# Mutating a minibinder against a FkbM family methyltransferase

The target is a FkbM family methyltransferase from Campylobacterales.

Target sequence: MGIISKEIDGNKEVRKILGIPLLTTHKKQIQNSIRKRYKLFGIPVYQRKKKKYSNESILLNMQEKVNRVEYLIDSLWLSNLQNETFCGQLGQDALAYSILHKKKRGFFVDIGAHDGVNINNSYLFERLGWNGFCVEANPKTFEELKKNRKCDTYNLAIFSKNIGTTTLVASDSECSVLDTLELNLTQHHKGRLDELGQTKTFSVQTATFNEVMQNYPNIFHIDFMTLDVEGGEMEVLKGIDFDKYSFSVMTIEHNYTESKEQIIDFLHTKGYRVLLQNAWDIMFVKSLYVEYKY

Starting binder sequence: MSEQAKTHLAKMAVETMLEIVDDAKILAGDNPEEYDWLYDWMADILSGLTDDPEVQELVKKAKESKGDEKARYLKEGLEIAHKLFKALL

Predicted starting complex, target first:
């Protein structure tokens, strides 16, 4: 019995996804295995401490991987029950919803929201009744965002600091897919812009994340942030006061750029670890306690 | 959710389960059957991700085996499933 079946290429290869029971029992079994291993052995204290430290780190990391599998399977299960609900290109909204334990009310932040509905990671949470906001720098795309979303929307370029008005470089195509600040423009972006045809520039007001958050004086925790500003991600992150604001789940597009490692290293220093990497996206979660180096 | 997105999620689950097999083998040490319950759990998940006959046969063999042999059959099934999902992307 399967939840999803697909016949492929006359070979009749069928792919099924079953409803997987909640795995609370297996989590407890992993914890019990730790207790049995360290409680029952009459091993010399030094050797036990060394093995316990190494084994405890491996056990904690394995439990986290078990939880990761549970989130992935739950998101596939949810997609089979409510296929039309999820809009993320890589399933990021379904996965975030699973990681957040299907939280009924939360706060989302969408920086680089584009039109707010097509291939969008935050639209699910607005429809669930969450509060939050969307930011889009391109003024033409912002007009669609404002029309399509009910949450607060801002026509701003989020940056590491407020530098007043600056220039946004965009493709002049019907569907603008490569928008970046002139300050962030790279040789790679210039080549991609040439491939897309004509470019157009727009004036846009800059702000930091912290400045936008001044509109929400009682909000210090963001349940879900999605960030896609086509090469400006590090500048957005540098402008966040991580001592004041905390995040449960962040998904950040790196678009296969050299900035990927910089983003990972930076967020690690802020107490966030990579949960998984999926194509051009990295999903981060708050590190609760674990040294993630073994 | 698109079929591509579902395939990405399934591929990541298989990749993560391959890592769990490696961790469990290290932790089991001299007791290769210590994590047979975890291998069975992953085999059940794998069986639900694809109907590929070779994967299903390896799942059956894994569930009927113990210890290192169970882990080996499970790992072989996961590796085939991983290749199948990569080919779909």
């Amino acid at each position: 019995m399967g939840i999803i079946s697909k016949e492929i290429d006359g070979n009749k290869e069928v792919r099924k996804i079953l409803g997987i029971p909640l795995l609370t029992t297996h989590k407890k079994q992993i914890q019990n295995s730790i207790r049995k291993r360290y409680k029952l052995f009459g091993i010399p204290v030094y050797q036990r401490k060394k093995k316990k430290y190494s084994n405890e780190s491996i056990l904690l990391n394995m439990q986290e991987k078990v939880n990761r599998v549970e989130y992935l399977i739950d998101s596939l299960w949810l997609s089979n029950l409510q296929n039309e609900t999820f809009c993320g290109q890589l399933g990021q909204d379904a996965l975030a919803y699973s990681i957040l334990h299907k939280k009924k009310r939360g706060f989302f932040v969408d920086i680089g929201a584009h039109d707010g509905v097509n291939i969008n990671n935050s639209y699910l949470f607005e429809r669930l009744g969450w509060n939050g906001f969307c930011v889009e720098a391109n003024p033409k795309t912002f007009e669609e965002l404002k029309k399509n979303r009910k949450c607060d929307t801002y026509n701003l370029a989020i940056f590491s600091k407020n530098i007043g008005t600056t220039t946004l470089v965009a493709s002049d195509s019907e569907c603008s897919v490569l928008d970046t600040l002139e300050l962030n423009l790279t040789q790679h972006h210039k080549g991609r812009l040439d491939e897309l045809g004509q470019t157009k520039t727009f004036s846009v007001q800059t702000a930091t994340f912290n400045e936008v958050m001044q509109n929400y004086p009682n909000i210090f925790h963001i349940d879900f942030m999605t960030l896609d500003v086509e090469g400006g991600e590090m500048e957005v992150l540098k402008g966040i006061d991580f001592d004041k604001y905390s995040f449960s789940v962040m998904t950040i597009e790196h678009n296969y750029t050299e900035s990927k490692e910089q983003i990972i290293d930076f967020l690690h220093t802020k107490g966030y670890r990579v949960l998984l990497q999926n194509a051009w996206d990295i999903m981060f979660v708050k590190s609760l306690y674990v040294e993630y180096k073994y | 959710m698109s079929e591509q997105a579902k395939t990405h999620l399934a591929k990541m689950a298989v990749e993560t389960m391959l890592e769990i097999v490696d961790d469990a083998k290290i932790l089991a040490g001299d007791n290769p059957e210590e994590y047979d319950w975890l291998y069975d759990w992953m085999a059940d998940i794998l069986s639900g991700l694809t109907d590929d006959p070779e994967v299903q046969e390896l799942v059956k063999k894994a569930k009927e085996s113990k210890g290192d042999e169970k882990a080996r059959y499970l790992k072989e099934g996961l590796e085939i499933a991983h290749k199948l999902f990569k080919a779909l992307l």

Every structure and outcome here is a computed prediction, not a laboratory measurement.

## The first two binder helices and the target's helical face

The first step, T7->I/W37->F, leaves predicted affinity about the same. Position 7, in the binder's first helix, has no lasting contact with the target as either threonine or isoleucine. In the second helix, W37 lies against target H26, Q29 and I30, whereas the smaller F37 only grazes target S33. The tryptophan's contacts therefore seem to contribute little. The starting design remains the current lead.

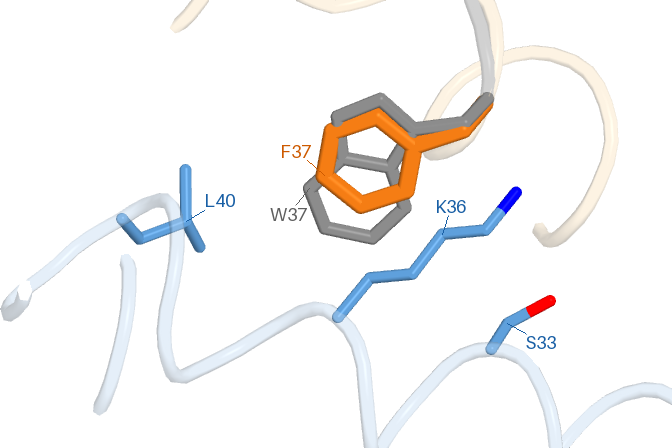
W37->F near target S33, K36 and L40, with the old binder overlaid on the new pose, the old side chain in gray, the new one in orange and target residues in blue. Only one of the repeated predictions is pictured each time, with dashes for its possible hydrogen bonds; the text counts only contacts that most of the models share.

Next comes M12->A/F85->E, which gives a better predicted binder. M12 in the first helix rests against target L72, L276 and N278. Alanine keeps both leucines but no longer reaches N278, and the binder shifts on the target. Loop position 85 makes no steady contact before or after. A shorter side chain may let the helix settle more comfortably on the leucines, but the two mutations arrive together, so neither can take the credit alone. Both are carried into the current lead.

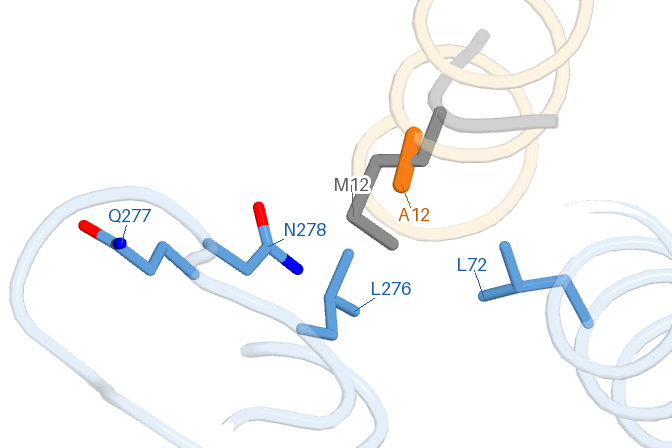
M12->A beside target L72, L276, Q277 and N278.

With L27->N/W41->Q, the predicted effect is neutral. Binder L27, in the first helix, touches target N55, I58, L59 and M62, and asparagine retains only L59. In the second helix, W41 covers target V66, V69 and E70, while glutamine meets target L22 instead. The binder moves, its D23 leaving target I58 and its L38 leaving target M62. Losing so much hydrophobic packing would usually be costly, and the contacts do not explain why it is tolerated here. Neither mutation is kept.

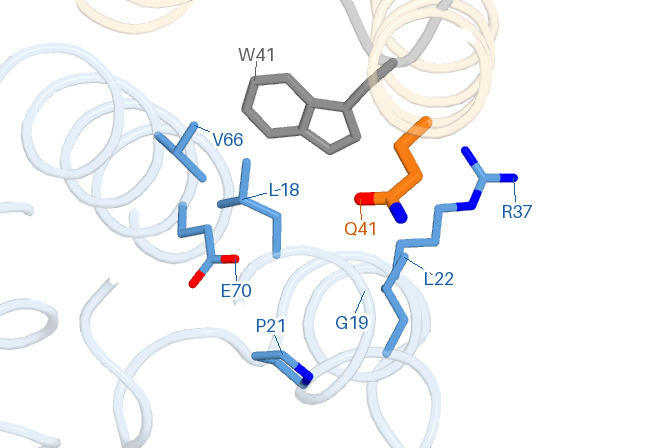
W41->Q, with target residues including L22, R37, V66 and E70.

D23->W/W37->Y is about as likely to bind as the current lead, by the model. D23 in the first helix touches target I58 and M62 and forms a salt bridge with target K65. Tryptophan gives up the charge pair, but spreads over target Y53, I58, M62 and K65 and hydrogen bonds to N61. Binder W37 has no stable contact in the current lead, while Y37 reaches target Q29 and I30. Binder L27 also loses target N55. The added surface may simply offset the losses, and the current lead stands.

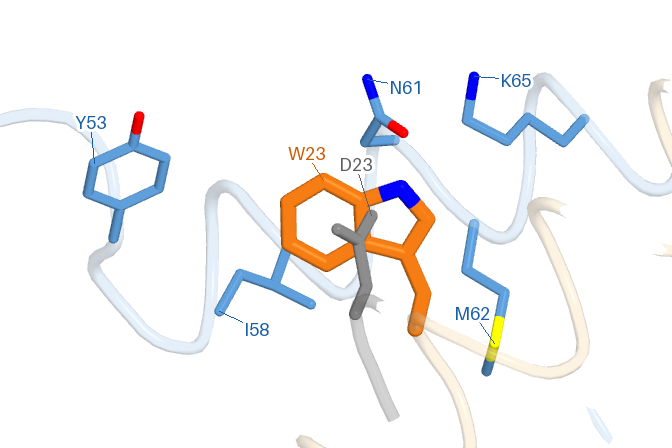
D23->W among target Y53, I58, N61, M62 and K65.

The step A24->G has a positive predicted effect. This first-helix position only brushes target M62, with or without its methyl group. The binder repositions, so that its W41 gains target I30 while its M1 and K6 lose hydrogen bonds to target N83. Glycine usually makes a helix less stable, and these contacts offer no clear reason for the gain, which may come from the new placement as a whole. G24 joins A12 and E85 in the current lead.

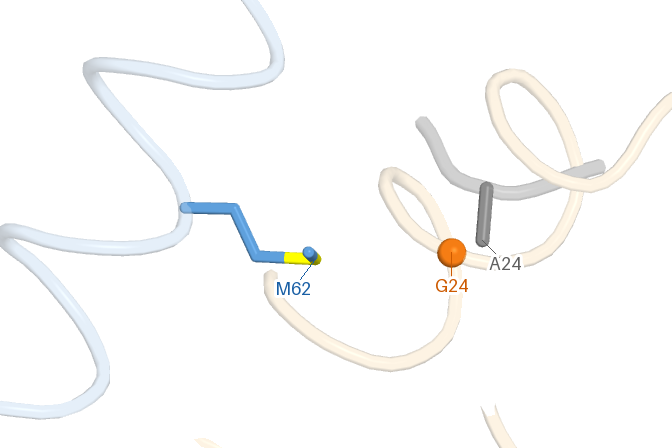
A24->G next to target M62.

## Around target L90, and the binder's periphery

For H8->L, predicted affinity is lower. Binder H8, early in the first helix, sits against target L90, whereas leucine makes only glancing contact with target L90 and N278. As the pose changes, binder L9 loses target G91, binder A12 loses target L276, and binder E19 loses a salt bridge to target R68. A hydrophobic neighbor does not guarantee that leucine will fit, and the flat, polar histidine ring may suit this mixed surface better. H8 stays.

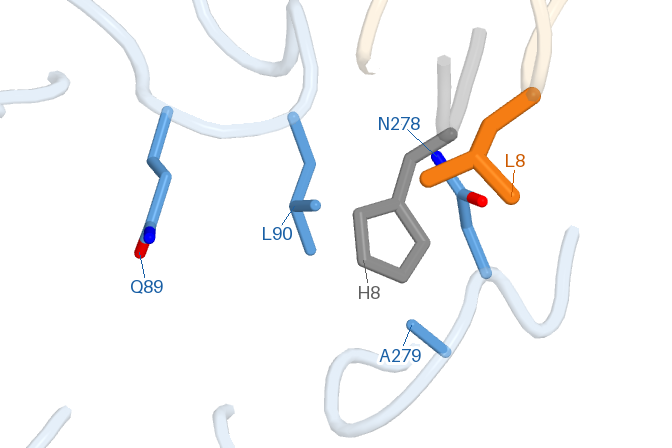
H8->L with target Q89, L90, N278 and A279.

At the binder's C terminus, L89->Y yields a poorer predicted binder. The leucine has no persistent target contact at this stage, while tyrosine leans on target W280. The binder shifts, its M17 gaining target I73 and its L27 gaining target V45, while its W37 loses target I30. The new contacts do not account for the decline, though they may come at the price of a less favorable overall placement. The mutation is dropped.

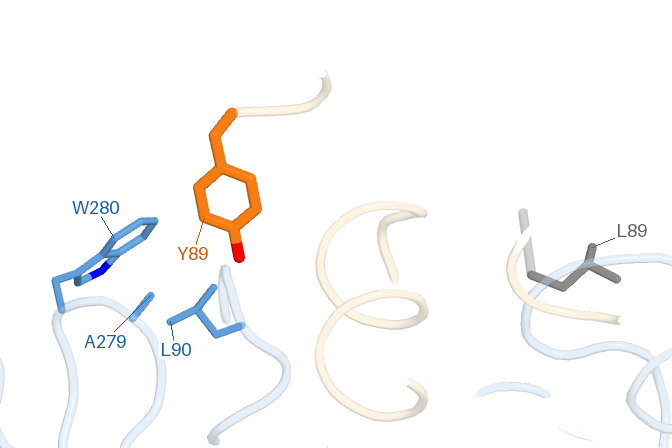
L89->Y near target L90, A279 and W280, with the old binder overlaid on the new pose.

A10->S makes no appreciable difference to predicted affinity. Alanine and serine alike just skim target L76 from the first helix. Elsewhere, the backbone of binder L27 gains a hydrogen bond to target R37, binder Y35 gains one to target S33, and binder W37 meets target H26, while binder W41 loses target I30. These distant exchanges bring no net benefit, so A10 is retained.

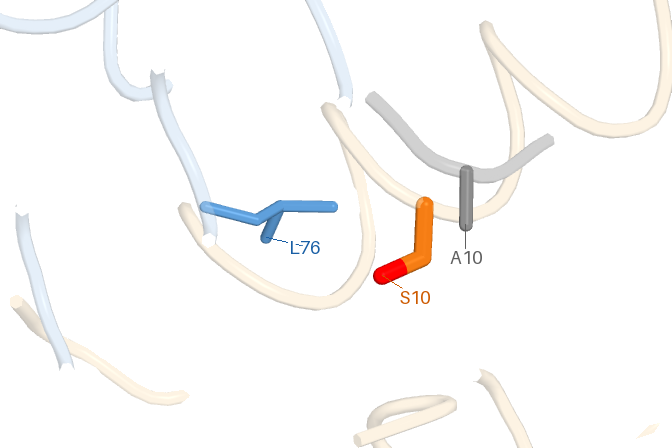
A10->S beside target L76.

In the binder's fourth helix, D68->E has a neutral predicted effect. Neither acidic side chain engages the target, although binder W41 again parts from target I30. Keeping the charge and adding one methylene away from the interface would be expected to matter little. The current lead is unchanged.

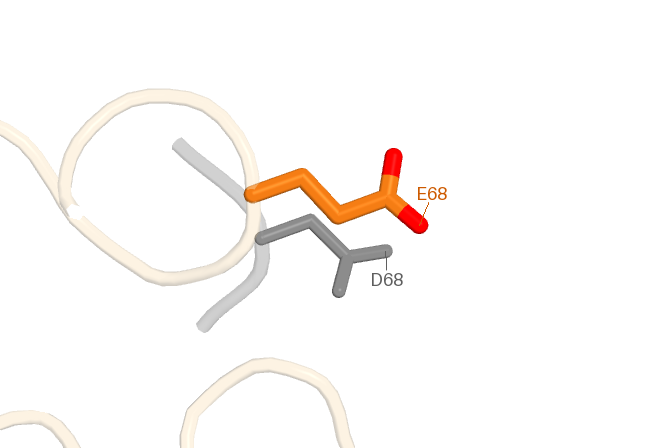
D68->E, with no target residue near enough to be drawn.

## Along the first helix, between target L95 and K65

With L9->F, the design is far more likely to bind, by the model. Binder L9 contacts target L72, L76 and G91. Phenylalanine keeps L72 and G91, leaves L76, and reaches target L95 and L276. The larger ring appears to fill a hydrophobic pocket, lined by helix and strand residues, that leucine does not span.

The neighbors adjust as the binder moves. Binder M1 trades target F86 for G91, binder S2 forms a backbone-to-backbone hydrogen bond with target Q89, and binder H8 moves from target L90 to L276. Binder A12 loses target L72. The current lead now takes on F9.

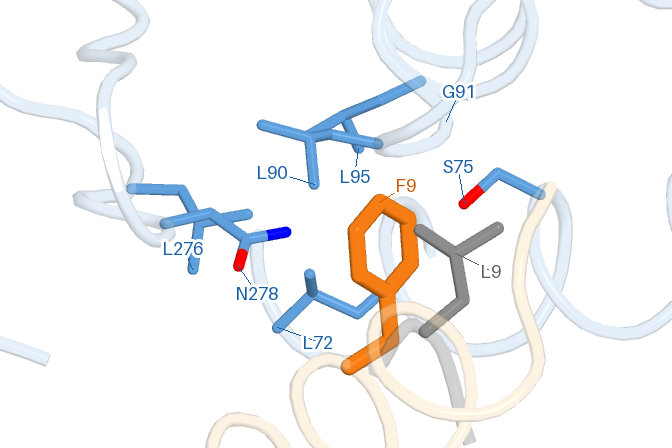
L9->F among target L72, S75, L90, G91, L95, L276 and N278.

The step E19->H has a strongly negative predicted effect. Binder E19 lies along target K65 and forms a salt bridge with it. Histidine still touches the lysine but, being mostly uncharged, cannot replace that pairing. The pose changes: binder F9 adds target S75 and L76, and binder W37 finds target L288, but binder M1, S2 and A5 lose their respective contacts with target G91, Q89 and L90. The salt bridge plausibly helps hold the whole helix in register. E19 is kept.

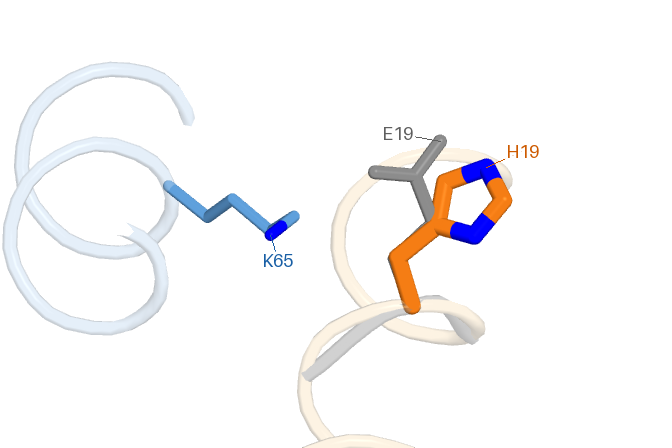
E19->H beside target K65, with the old binder overlaid on the new pose.

Predicted affinity is lower after K6->L. Binder K6 rests on target L76 and hydrogen bonds to target N80. Leucine keeps L76 and adds target V14, but has no polar tip for the hydrogen bond. In the shifted pose, binder S2, Q4 and F9 gain contacts with target Q89, N278 and S75, respectively, while binder I20, L27 and Y35 all lose target M62. Gains near the binder's N terminus apparently fail to repay those losses, and K6 stays.

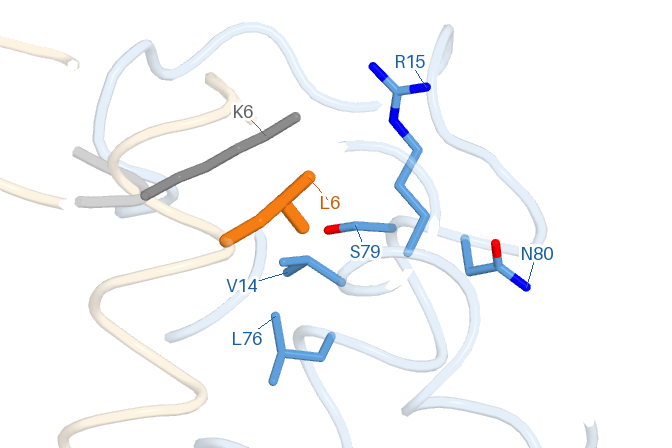
K6->L with target V14, R15, L76, S79 and N80.

A5->S produces a much poorer predicted binder. Like alanine, serine sits against target L90, and its hydroxyl adds a hydrogen bond to target N278. Yet the binder is displaced. Its I20 leaves target M62 for L40 and F41, its L27 reaches target V45, and its I26 and Y35 lose target I58 and M62, respectively. Accommodating the hydroxyl may tilt the helix away from its packing farther along, so a new hydrogen bond need not be a gain. The current lead keeps A5.

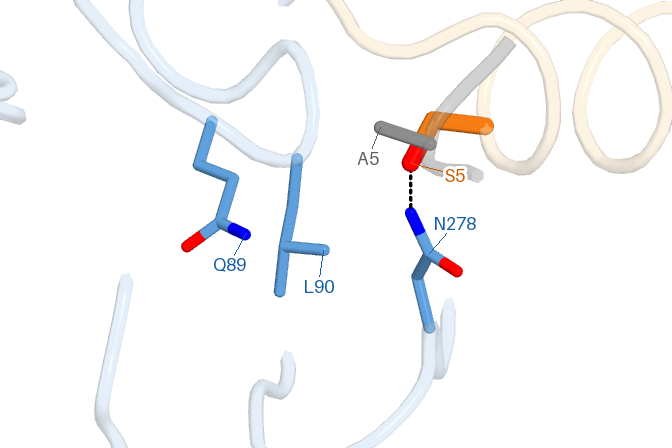
A5->S near target Q89, L90 and N278.

By the model, E19->Y makes the design less likely to bind. Tyrosine, like histidine, keeps contact with target K65 without the salt bridge. The binder shifts, with its Q4 hydrogen bonding to target N278, its F9 gaining target L76 and its L27 gaining target V45. Binder I20 and Y35 come off target M62, and binder I26 comes off target I58. The decline is smaller than with histidine, but both results suggest that a ring cannot stand in for the negative charge. E19 remains.

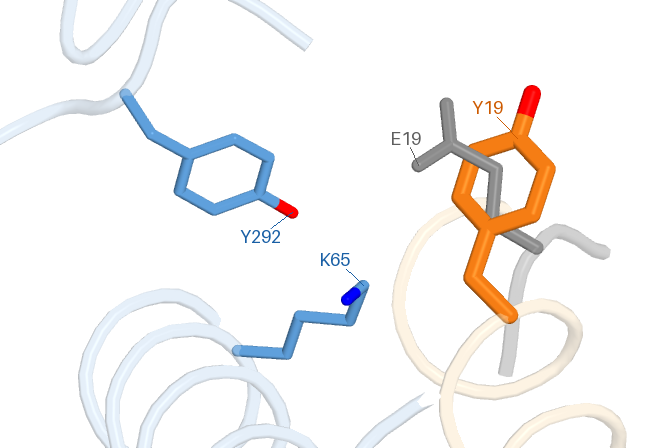
E19->Y with target K65 and Y292.

For H8->S, the predicted effect is negative. In the current lead, binder H8 nestles against target L276 and N278 and hydrogen bonds to the backbone of target Q277. Serine offers a hydrogen bond to N278 but loses the packing, while binder F9 picks up target L76. Taken with the earlier leucine result, this suggests that the position benefits from both the ring's shape and its polarity. The mutation is not carried forward.

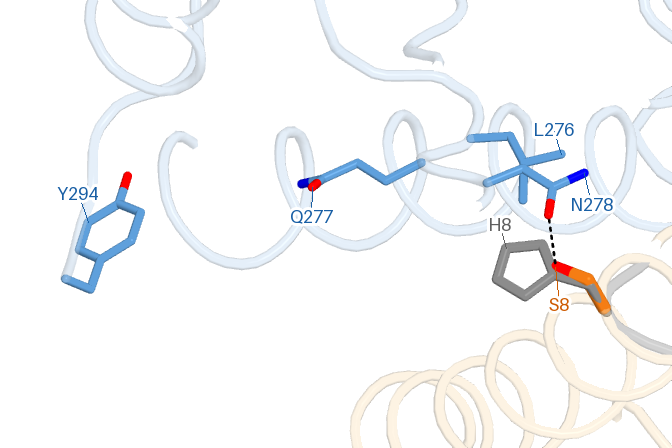
H8->S beside target L276, Q277, N278 and Y294.

## The whole interface

The best design overall carries L9->F/M12->A/A24->G/F85->E. It is a far better predicted binder than the starting design, and its interface is modelled with confidence.

Final binder sequence: MSEQAKTHFAKAAVETMLEIVDDGKILAGDNPEEYDWLYDWMADILSGLTDDPEVQELVKKAKESKGDEKARYLKEGLEIAHKLEKALL

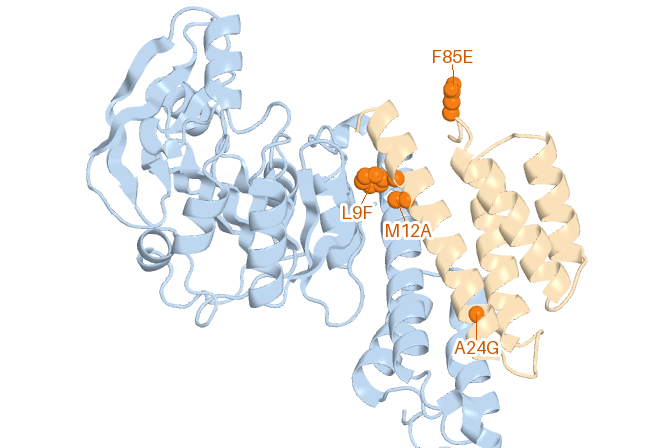
The whole final complex, with the target in pale blue, the binder in pale orange and side chains that differ from the start as orange spheres.

The predictions favor a binder whose first helix carries most of the interface. The clearest gain comes from phenylalanine at position 9, set among target L72, G91, L95 and L276. Around it, they favor a small nonpolar alanine at 5 against target L90, lysine at 6 to reach both target L76 and N80, and histidine at 8 for packing and hydrogen bonding along target L276 to N278. At 19, they favor glutamate paired with target K65. Glycine at 24 is preferred for unclear reasons, and A12 and E85 are supported only as a pair.

Farther along, binder I20, I26, L27, Y35 and L38 cover the hydrophobic patch around target I58 and M62, while binder M17, W41, I45 and L49 meet the stretch from target V66 to I73. Paired mutations suggest some latitude at binder positions 23, 27, 37 and 41, and those tried at 7, 10 and 68 change little.

The predictions argue against serine at 5, leucine at 6, leucine or serine at 8, an uncharged ring at 19 and tyrosine at 89. More generally, they disfavor a new local contact that comes with the binder sliding off target M62.